Student: The target is a small, acid-soluble spore protein of the alpha/beta type from Bacillota: MSKSSKKAKPPSARDLMKMEIAAELGLAEKVKELGWAGLSAQEAGIIGGKMSQRLRQQGRANSNTRKQG

The starting antibody Fv, numbered sequentially along each chain, is: VH: EVQLVESGGGLVQPGGSLRLSCVASGLTMKHQAMSWVRQAPGKGLEWVSAISPFWDLTYYSDSVKGRFTISRDSSMNTLYLQMDSLRVEDTAVYFCARIDFTINLLRDVVSIWLDYWGQGTLVTVSS VL: QSVVTQPPSVSAAPGQKVTISCSGGSFIGDNTYVSWYQQLPGTAPKLLIYDNNKRPSGIPDRFSGSKSGTSATLDITGLQTGDEADYYCGTGVNTTFYEVFGGGTKLTVL

The predicted pose of the binder on its target:
């Protein structure tokens, strides 16, 4: 991306992985409307747990390489 | 089998508009990262626009920014490129492509590549 | 003019090896990943290499990629007449979802 697109910051790799997990849990629209702070403590905890699991797995293997609808 | 089929190309005068469509089969358009790439006659590949997964963030090359708009309609399984204020230098074959990627959390980077491509649709901008 | 540079052409005989370079200055480095595409005459591009050195299913191992410093290479061994094509490298920009392409290399098999 050229930075000429209204100075928007690209998401981090961590942000992208959180978005991917949220979508798998059916929370994508809720996050888009309310932000991460709009999730319940339980929802946020599940995402955090899955993030930690994927970080540990990447110490030994690649993460997602394909998307299916 | 994944297929991407572009349409909507044609002959248009400078200053005119066209809308390109890319219909997907074998994949669901929702949440996919997608790209438009063009190739002027006898020239190389030039990235035009991309739409991110999940949040539909849009990106444009400097050459088309403000004139082109990428969008998708998940219910029609279709990606669009609205092209306004067309110029002669926009003459090209326009390809639709799916962006696949890996997320490397440890390095905080994303690797991307274009794994499926359509056949392209020709846009000719000429008086 | 492309900020990612490839030689305009390379050639070699059937059965031989050819190396195609991709030099990117600020667009190829430690935190970027390179892909390679083959475009046969009159066709759409096809992915050959992703993630610097990985081959998608169906791409034979005589195609290989590597990256070092601000440069990447595509090696093609055992050249066949069907390998005559234009070859493009591409590189992603951080965590955005767009690619910068090299200028392309025409491979001729003599």
């Amino acid at each position: 991306m050229s930075k000429s697109s209204k100075k928007a910051k690209p998401p981090s790799a961590r942000d992208l992985m959180k978005m991917e997990i949220a979508a798998e849990l059916g929370l994508a629209e809720k996050v888009k409307e309310l932000g991460w702070a709009g999730l319940s403590a339980q929802e946020a905890g599940i995402i955090g747990g899955k993030m930690s699991q994927r970080l540990r797995q990447q110490g030994r293997a690649n993460s997602n390489t394909r998307k299916q609808g | 089998e994944v297929q991407l089929v572009e349409s909507g190309g044609g002959l248009v005068q400078p200053g005119g508009s066209l809308r390109l469509s890319c219909v997907a089969s074998g994949l669901t358009m929702k949440h996919q990262a997608m790209s438009w790439v063009r190739q002027a006659p006898g020239k190389g590949l030039e990235w035009v626009s991309a739409i991110s997964p999940f949040w539909d963030l849009t990106y444009y090359s400097d050459s088309v920014k403000g004139r082109f708009t990428i969008s998708r309609d998940s219910s029609m399984n279709t990606l669009y490129l609205q092209m306004d204020s067309l110029r002669v230098e926009d003459t090209a074959v326009y390809f639709c492509a799916r962006i696949d990627f890996t997320i490397n959390l440890l390095r905080d980077v994303v690797s991307i590549w274009l794994d499926y491509w359509g056949q392209g649709t020709l846009v000719t901008v000429s008086s | 003019q492309s900020v990612v540079t490839q030689p305009p052409s390379v050639s070699a005989a059937p059965g031989q090896k050819v190396t195609i370079s991709c030099s990117g200055g600020s667009f190829i480095g430690d935190n970027t990943y390179v892909s390679w595409y083959q475009q046969l005459p009159g066709t759409a591009p096809k992915l050959l290499i992703y993630d610097n050195n990985k081959r998608p299913s169906g791409i034979p191992d005589r195609f290989s990629g590597s990256k070092s410093g601000t440069s990447a290479t595509l090696d093609i061994t055992g050249l066949q007449t069907g390998d005559e094509a234009d070859y493009y490298c591409g590189t992603g920009v951080n965590t955005t979802f767009y690619e910068v392409f090299g200028g392309g290399t025409k491979l001729t098999v003599l």

Tutor: All structures and binding effects here are computed estimates that still need experimental confirmation.

Student: With H: and L: marking the antibody's heavy and light chains, and target residues unprefixed, would H:Ile103Arg + H:Asn104Val + H:Asp108Asn + L:Tyr98Asp help or hurt the interaction?

Tutor: Hurt badly, by prediction. No reliable binding pose emerges. In the parent sequence, H:Ile103 of CDR-H3 rests against Ala13, Leu16 and Met17, and H:Asp108 hydrogen-bonds to Ala13's backbone. A charged arginine probably suits that nonpolar patch poorly, though any of the changes could contribute.

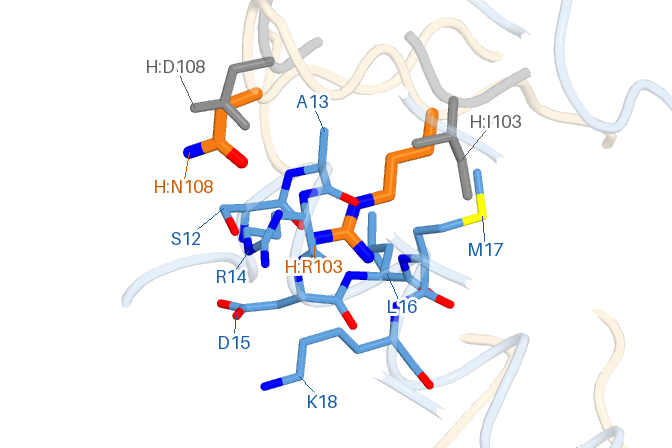
H:Ile103Arg and H:Asp108Asn are overlaid on the parent pose near Ala13, Leu16 and Met17, with old side chains gray, new ones orange and target residues blue. Only one of the repeated predictions is pictured each time, with dashes for its possible hydrogen bonds; only those that persist from model to model count as bonds in the text.

Student: Is binding worse or better with H:Ser52Glu + H:Ile103Pro + H:Arg107Leu + H:Val109Thr?

Tutor: Better, as modelled, and this becomes the parent sequence. H:Pro103 keeps isoleucine's nonpolar contacts and its backbone hydrogen bond to Gln58, and may stiffen the loop. H:Glu52 now grazes Pro11 and Leu16, while H:107 and H:109 contribute little directly. The pose shifts: H:His31 gains a hydrogen bond to Glu29, while H:Phe54 loses its packing with Ala23 and H:Leu105 with Gln58. No single change can take the credit.

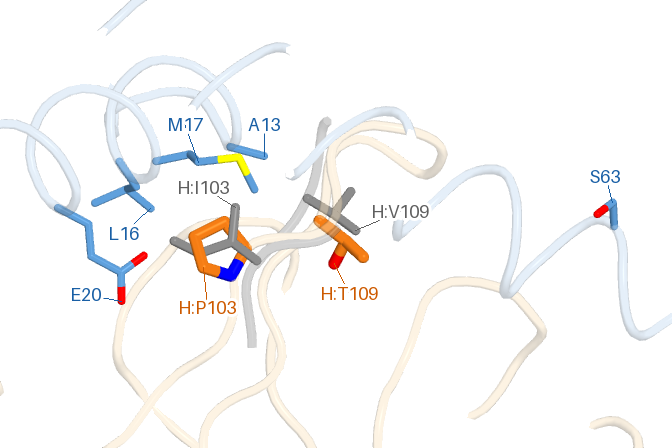
H:Ile103Pro and H:Val109Thr are shown with Ala13, Leu16 and Met17.

Student: Is H:Phe101Asn + H:Asn104Glu + H:Leu105Tyr + L:Thr95Ser likely to strengthen binding?

Tutor: No, it is predicted to weaken it greatly, leaving no trustworthy pose. H:Leu105 nestles among Ala13, Arg14, Met17 and Leu55, where tyrosine may be too bulky. The other changes cloud that reading, including the one at L:Thr95, which bonds to Pro11's backbone.

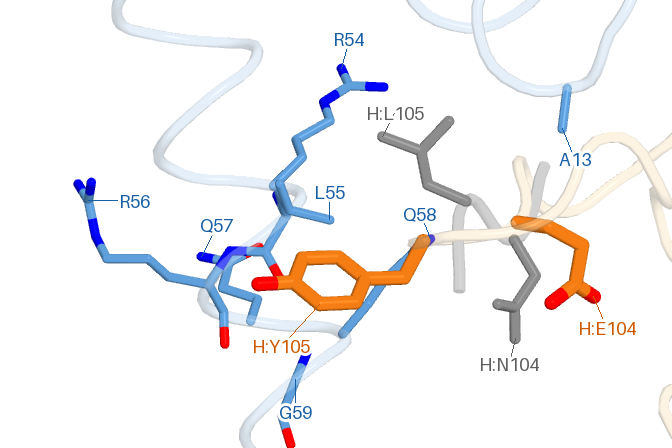
H:Leu105Tyr and H:Asn104Glu are overlaid on the parent pose near Ala13, Leu55 and Gln58.

Student: Compared with the parent sequence, does H:Tyr59Phe + L:Phe97Trp improve binding?

Tutor: No, predicted binding declines. The larger L:Trp97 in CDR-L3 keeps Leu16 and adds Pro11, but L:Thr95 loses its hydrogen bond to Pro11's backbone. H:59 trades light contact with Pro10 and Pro11 for light contact with Ala8. The extra bulk may disturb the fit around Pro11.

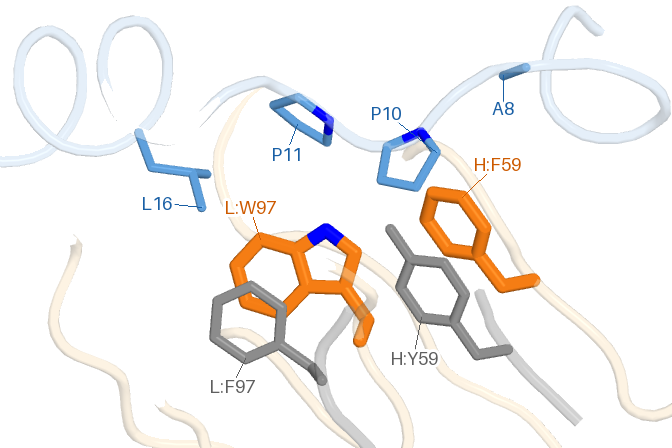
L:Phe97Trp and H:Tyr59Phe are shown with Ala8, Pro10, Pro11 and Leu16.

Student: Is H:Phe101Glu + H:Thr109Val harmful or helpful to the complex?

Tutor: Very harmful, in the prediction, with no dependable pose. H:Thr109 only brushes Ala13, and valine there merely restores the starting residue. Suspicion therefore falls on H:Glu101, which puts a negative charge where phenylalanine lay near Glu20.

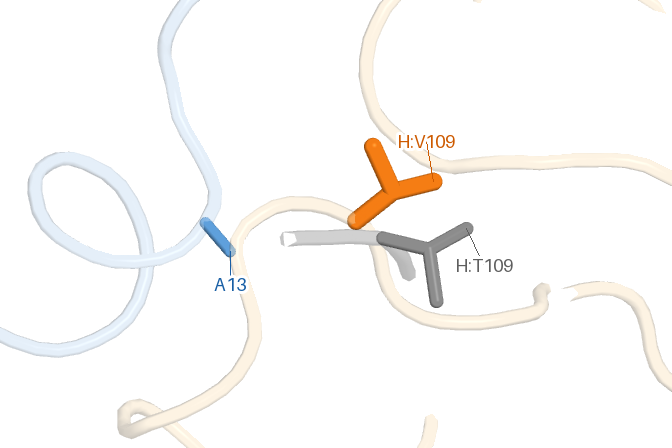
H:Thr109Val is overlaid on the parent pose beside Ala13.

Student: Tell me whether H:Leu57Tyr + L:Tyr98Ile gains or loses affinity.

Tutor: It gains predicted affinity and becomes the parent sequence. H:Leu57 in CDR-H2 only skimmed the target's N-terminal loop, whereas tyrosine lies against Lys9, Pro10 and Pro11. H:Glu52 now settles against Pro11, H:Tyr59 against Pro10 and H:Asn104 against Gln58, although L:Thr95 and L:Thr96 lose their holds on the loop. Aromatic rings pair well with prolines, and L:98 has no steady contact either way, so tyrosine is the likelier cause, though it is not isolated.

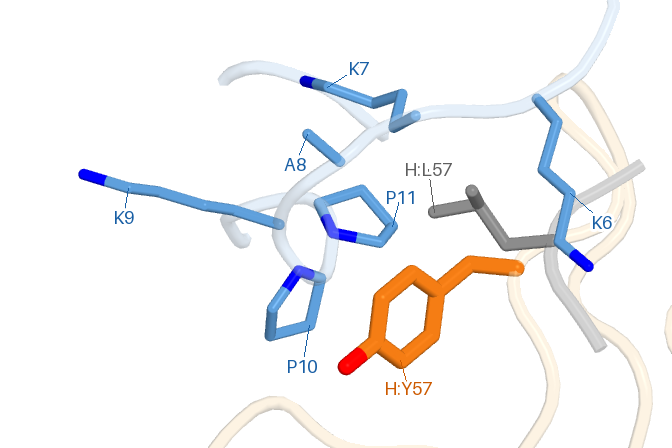
H:Leu57Tyr is shown with the target loop from Lys6 to Pro11.

Student: Would H:Asn104Gln + H:Val110Ile help or hurt?

Tutor: Neither, really, by prediction, so the parent sequence stays. H:Gln104 meets Gln58 more loosely than asparagine did, and H:Ile110 gives up Ala13 but holds Leu16. These conservative changes appear to be tolerated.

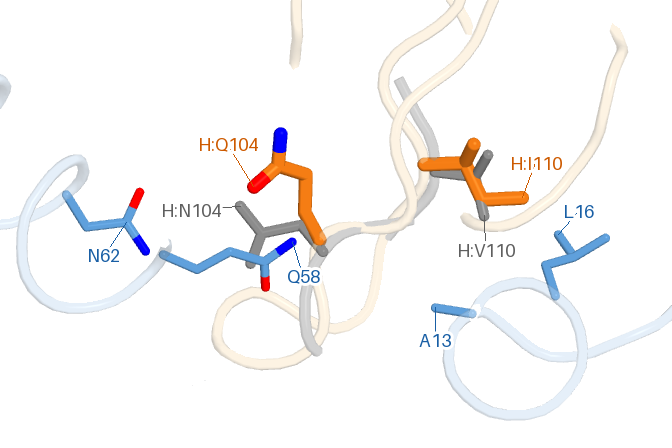
H:Val110Ile and H:Asn104Gln are shown with Ala13, Leu16, Gln58 and Asn62.

Student: Is binding worse or better with H:Pro53Met + H:Leu105Val + H:Thr109Leu + H:Val110Ser?

Tutor: Worse, as computed. H:Met53 leaves proline's place against Leu16, and the small, polar H:Ser110 only grazes Ala13 and Leu16. H:Val105 keeps leucine's partners, and H:109 remains marginal. Thinner nonpolar cover on Leu16 is a plausible cause, even though H:Phe101 moves against it.

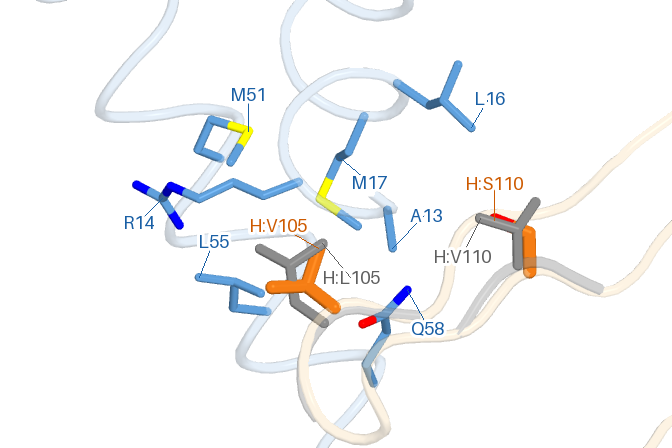
H:Leu105Val and H:Val110Ser are shown with Ala13, Arg14, Leu16, Met17 and Leu55.

Student: Is H:Lys30Glu + H:Phe54Glu + H:Tyr57Glu + H:Pro103Met likely to strengthen binding?

Tutor: No, the prediction is far weaker, without a credible pose. H:Lys30 in CDR-H1 forms a salt bridge with Glu29, which glutamate would probably repel. Glutamates also replace the ring of H:Phe54, against Leu16, Met19 and Glu20, and that of H:Tyr57, against the prolines. With H:Pro103 changed too, the blame cannot be divided.

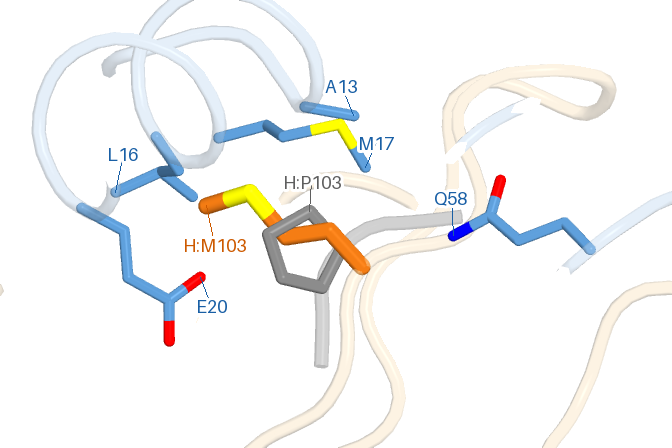
H:Pro103Met is overlaid on the parent pose near Ala13, Leu16, Met17 and Gln58.

Student: Does H:Tyr57Phe + H:Leu105Arg improve on the parent sequence?

Tutor: No, modelled binding declines sharply. H:Arg105 keeps the backbone bond to Gln58 but loses Ala13 and Leu55, and brings its positive charge close to Arg14. Repulsion is a likely factor, although H:Phe57 also lets go of Pro11.

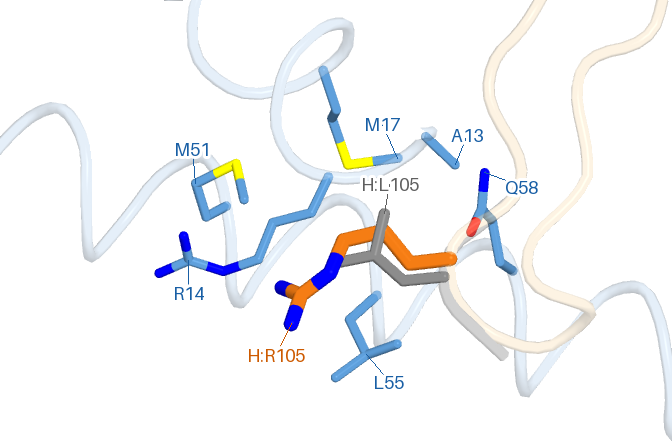
H:Leu105Arg is shown with Ala13, Arg14, Met17, Leu55 and Gln58.

Student: Is H:Trp55Tyr + H:Asp56Asn harmful or helpful?

Tutor: Very harmful, by prediction. H:Trp55 spans Lys7, Pro11, Asp15 and Met19, whereas tyrosine keeps only Met19. Nearby, H:Pro53 loses Leu16 and H:Tyr57 loses Pro11. Tryptophan's broad ring seems to bridge the target's loop and helix, though removing the charge of H:Asp56, which brushed Lys6, may also matter.

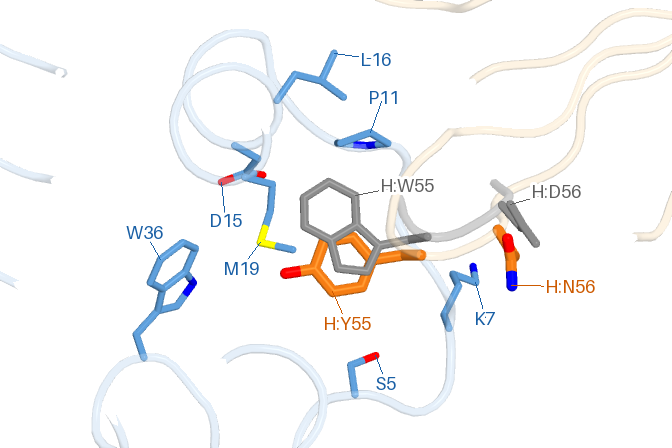
H:Trp55Tyr and H:Asp56Asn are shown with Lys7, Pro11, Asp15 and Met19.

Student: Tell me whether H:Phe101Trp + H:Pro103Ile + H:Asn104Gly + L:Thr95Gly gains or loses affinity.

Tutor: It loses predicted affinity. H:Trp101 presses more firmly on Leu16 and Glu20, but H:Ile103 lacks the bond to Gln58, and both glycines make only faint contact. H:Leu105 comes away from Ala13, Arg14 and Met17, while H:Leu107 takes up Met17 and Leu55. Replacing proline and adding glycine may let CDR-H3 rearrange unfavorably.

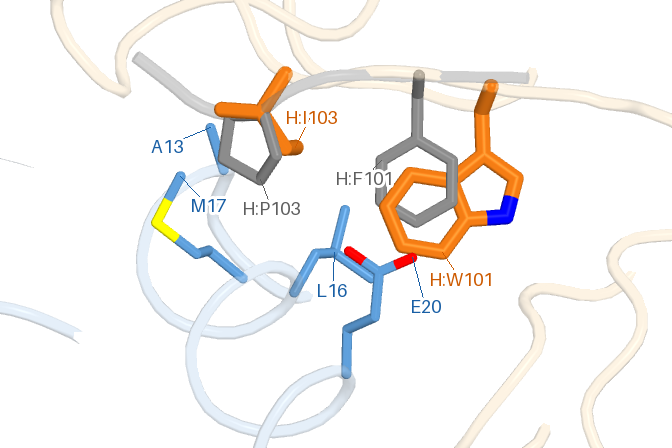
H:Pro103Ile and H:Phe101Trp are shown with Ala13, Leu16, Met17 and Glu20.

Student: Would H:Tyr57Arg + H:Thr109Gly help or hurt?

Tutor: Hurt, as modelled. H:Arg57 reaches Ala8 and hydrogen-bonds to Lys9's backbone, but abandons both prolines. H:Tyr59 loses Pro10, and the residues covering Leu16 reshuffle. The new bond apparently does not make up for the ring, though H:Gly109, still hardly touching Ala13, could also loosen CDR-H3.

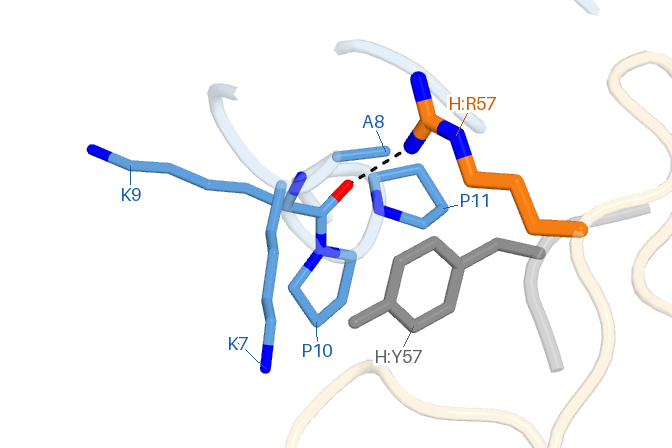
H:Tyr57Arg is shown with the target loop from Lys7 to Pro11.

Student: Is binding worse or better with H:Pro103Leu + H:Leu105Gln?

Tutor: Worse, by prediction. H:Leu103 keeps the nonpolar patch and adds Ala61, while the polar H:Gln105 loses Ala13. Both backbone bonds to Gln58 disappear, and a bond from H:Asp108 to Ala13's backbone seems insufficient compensation.

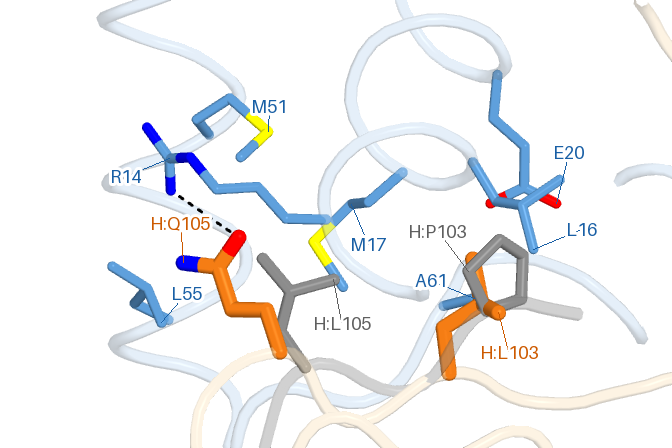
H:Pro103Leu and H:Leu105Gln are shown with Arg14, Leu16, Met17, Leu55 and Ala61.

Student: Is H:Phe54Asn + H:Leu107Gly likely to strengthen binding?

Tutor: No, it is expected to weaken it severely, and no convincing pose forms. H:Phe54 covers Leu16, Met19 and Glu20 and makes a backbone hydrogen bond with Lys32, whereas H:Leu107 just skims Asn62. Losing the ring is the likelier problem, though glycine may unsettle CDR-H3.

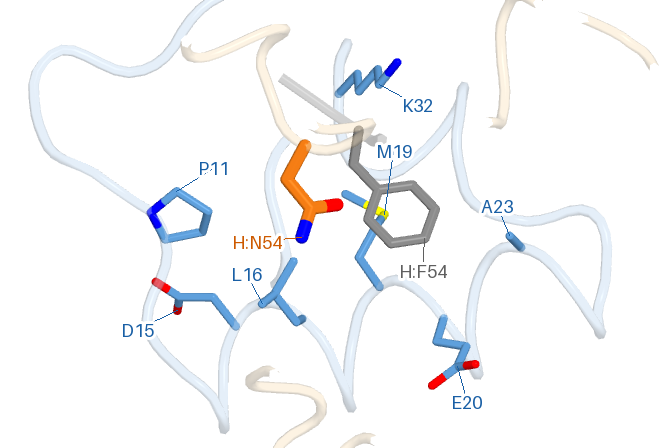
H:Phe54Asn is overlaid on the parent pose near Leu16, Met19, Glu20 and Lys32.

Student: Against the parent sequence, does H:Leu105Ile + H:Asp108Leu improve binding?

Tutor: No, computed binding declines steeply. H:Ile105 keeps all of leucine's partners, and H:Leu108 loses only a faint touch on Ala13. The contacts do not explain so large a drop.

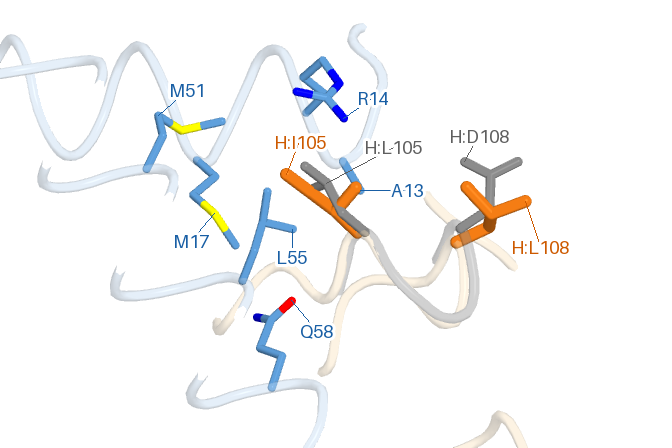
H:Leu105Ile and H:Asp108Leu are shown with Ala13, Arg14, Met17, Leu55 and Gln58.

Student: Is H:Tyr57Phe + H:Tyr59Gly harmful or helpful?

Tutor: Harmful, in the prediction. H:Phe57 holds Ala8 and Pro11 but releases Lys9 and Pro10, and H:Gly59 has no side chain to meet Pro10. Packing by H:Glu52, H:Pro53 and H:Leu105 also slips, while H:Asp108 and L:Thr95 regain bonds to the target's backbone. The paired tyrosines probably grip this loop better.

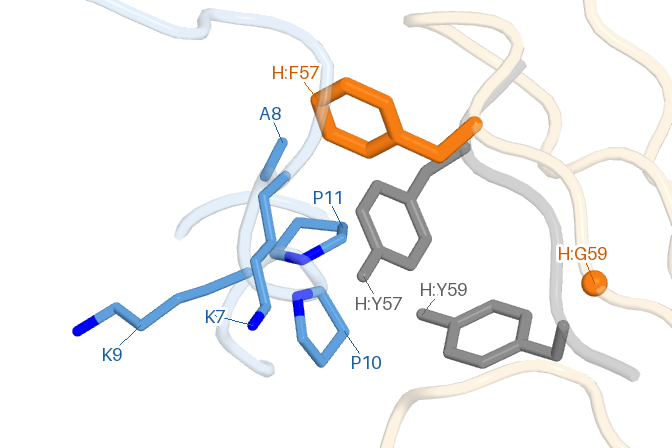
H:Tyr57Phe and H:Tyr59Gly are shown with the target loop from Lys7 to Pro11.

Student: Tell me whether H:His31Gln + H:Val110Met gains or loses affinity.

Tutor: Neither; predicted affinity is about unchanged, and the parent sequence stays. H:Gln31 gives up the hydrogen bond to Glu29, and H:Met110 keeps Leu16 but not Ala13. L:Thr95 picks up Ala13 while H:Pro103 loses Leu16. The histidine bond may be dispensable, or its loss offset.

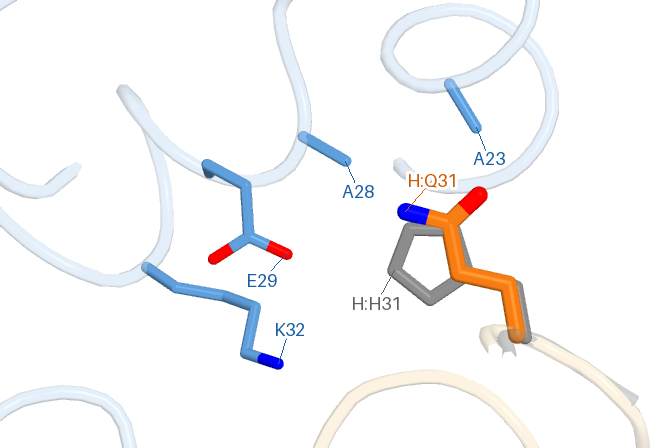
H:His31Gln is shown with Ala23, Ala28, Glu29 and Lys32.

Student: Which design is best overall?

Tutor: The one carrying H:Ser52Glu + H:Leu57Tyr + H:Ile103Pro + H:Arg107Leu + H:Val109Thr + L:Tyr98Ile. It is predicted to bind far better than the start, with moderate confidence in its interface.

Its sequence is: VH: EVQLVESGGGLVQPGGSLRLSCVASGLTMKHQAMSWVRQAPGKGLEWVSAIEPFWDYTYYSDSVKGRFTISRDSSMNTLYLQMDSLRVEDTAVYFCARIDFTPNLLLDTVSIWLDYWGQGTLVTVSS VL: QSVVTQPPSVSAAPGQKVTISCSGGSFIGDNTYVSWYQQLPGTAPKLLIYDNNKRPSGIPDRFSGSKSGTSATLDITGLQTGDEADYYCGTGVNTTFIEVFGGGTKLTVL

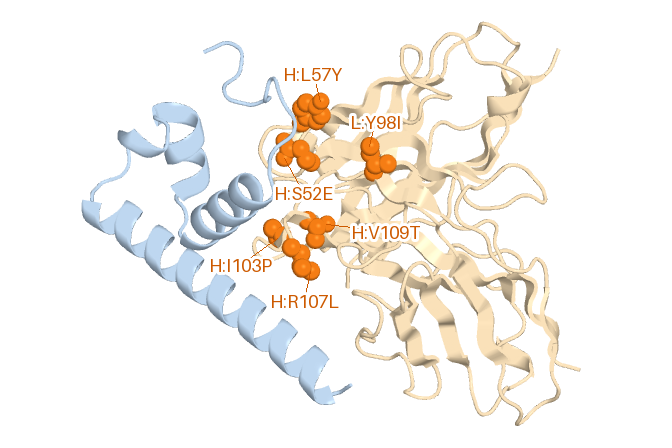
The whole final complex is shown with the target pale blue, the binder pale orange and side chains that differ from the start as orange spheres.

Student: What does this target want from a binder?

Tutor: Changes always came in groups, so each position's role is inferred. The predictions favor aromatic CDR-H2 side chains: H:Phe54 against Leu16 and Met19, the broad H:Trp55 between loop and helix, and H:Tyr57 and H:Tyr59 along the Lys9 to Pro11 stretch.

They also favor nonpolar cover for Ala13, Leu16, Met17 and Leu55, supplied by H:Pro53, H:Pro103, H:Leu105, L:Phe97 and a hydrophobic residue at H:110, where valine, isoleucine and methionine all seem acceptable. The backbone bonds from CDR-H3 to Gln58 and the H:Lys30 salt bridge with Glu29 look worth keeping.

They argue against positive charge near Arg14, negative charge near Glu20 or Glu29, and smaller or polar replacements for the CDR-H2 rings. Even a similar side chain at H:105 deserves caution, since every design that replaces that leucine is predicted to bind worse.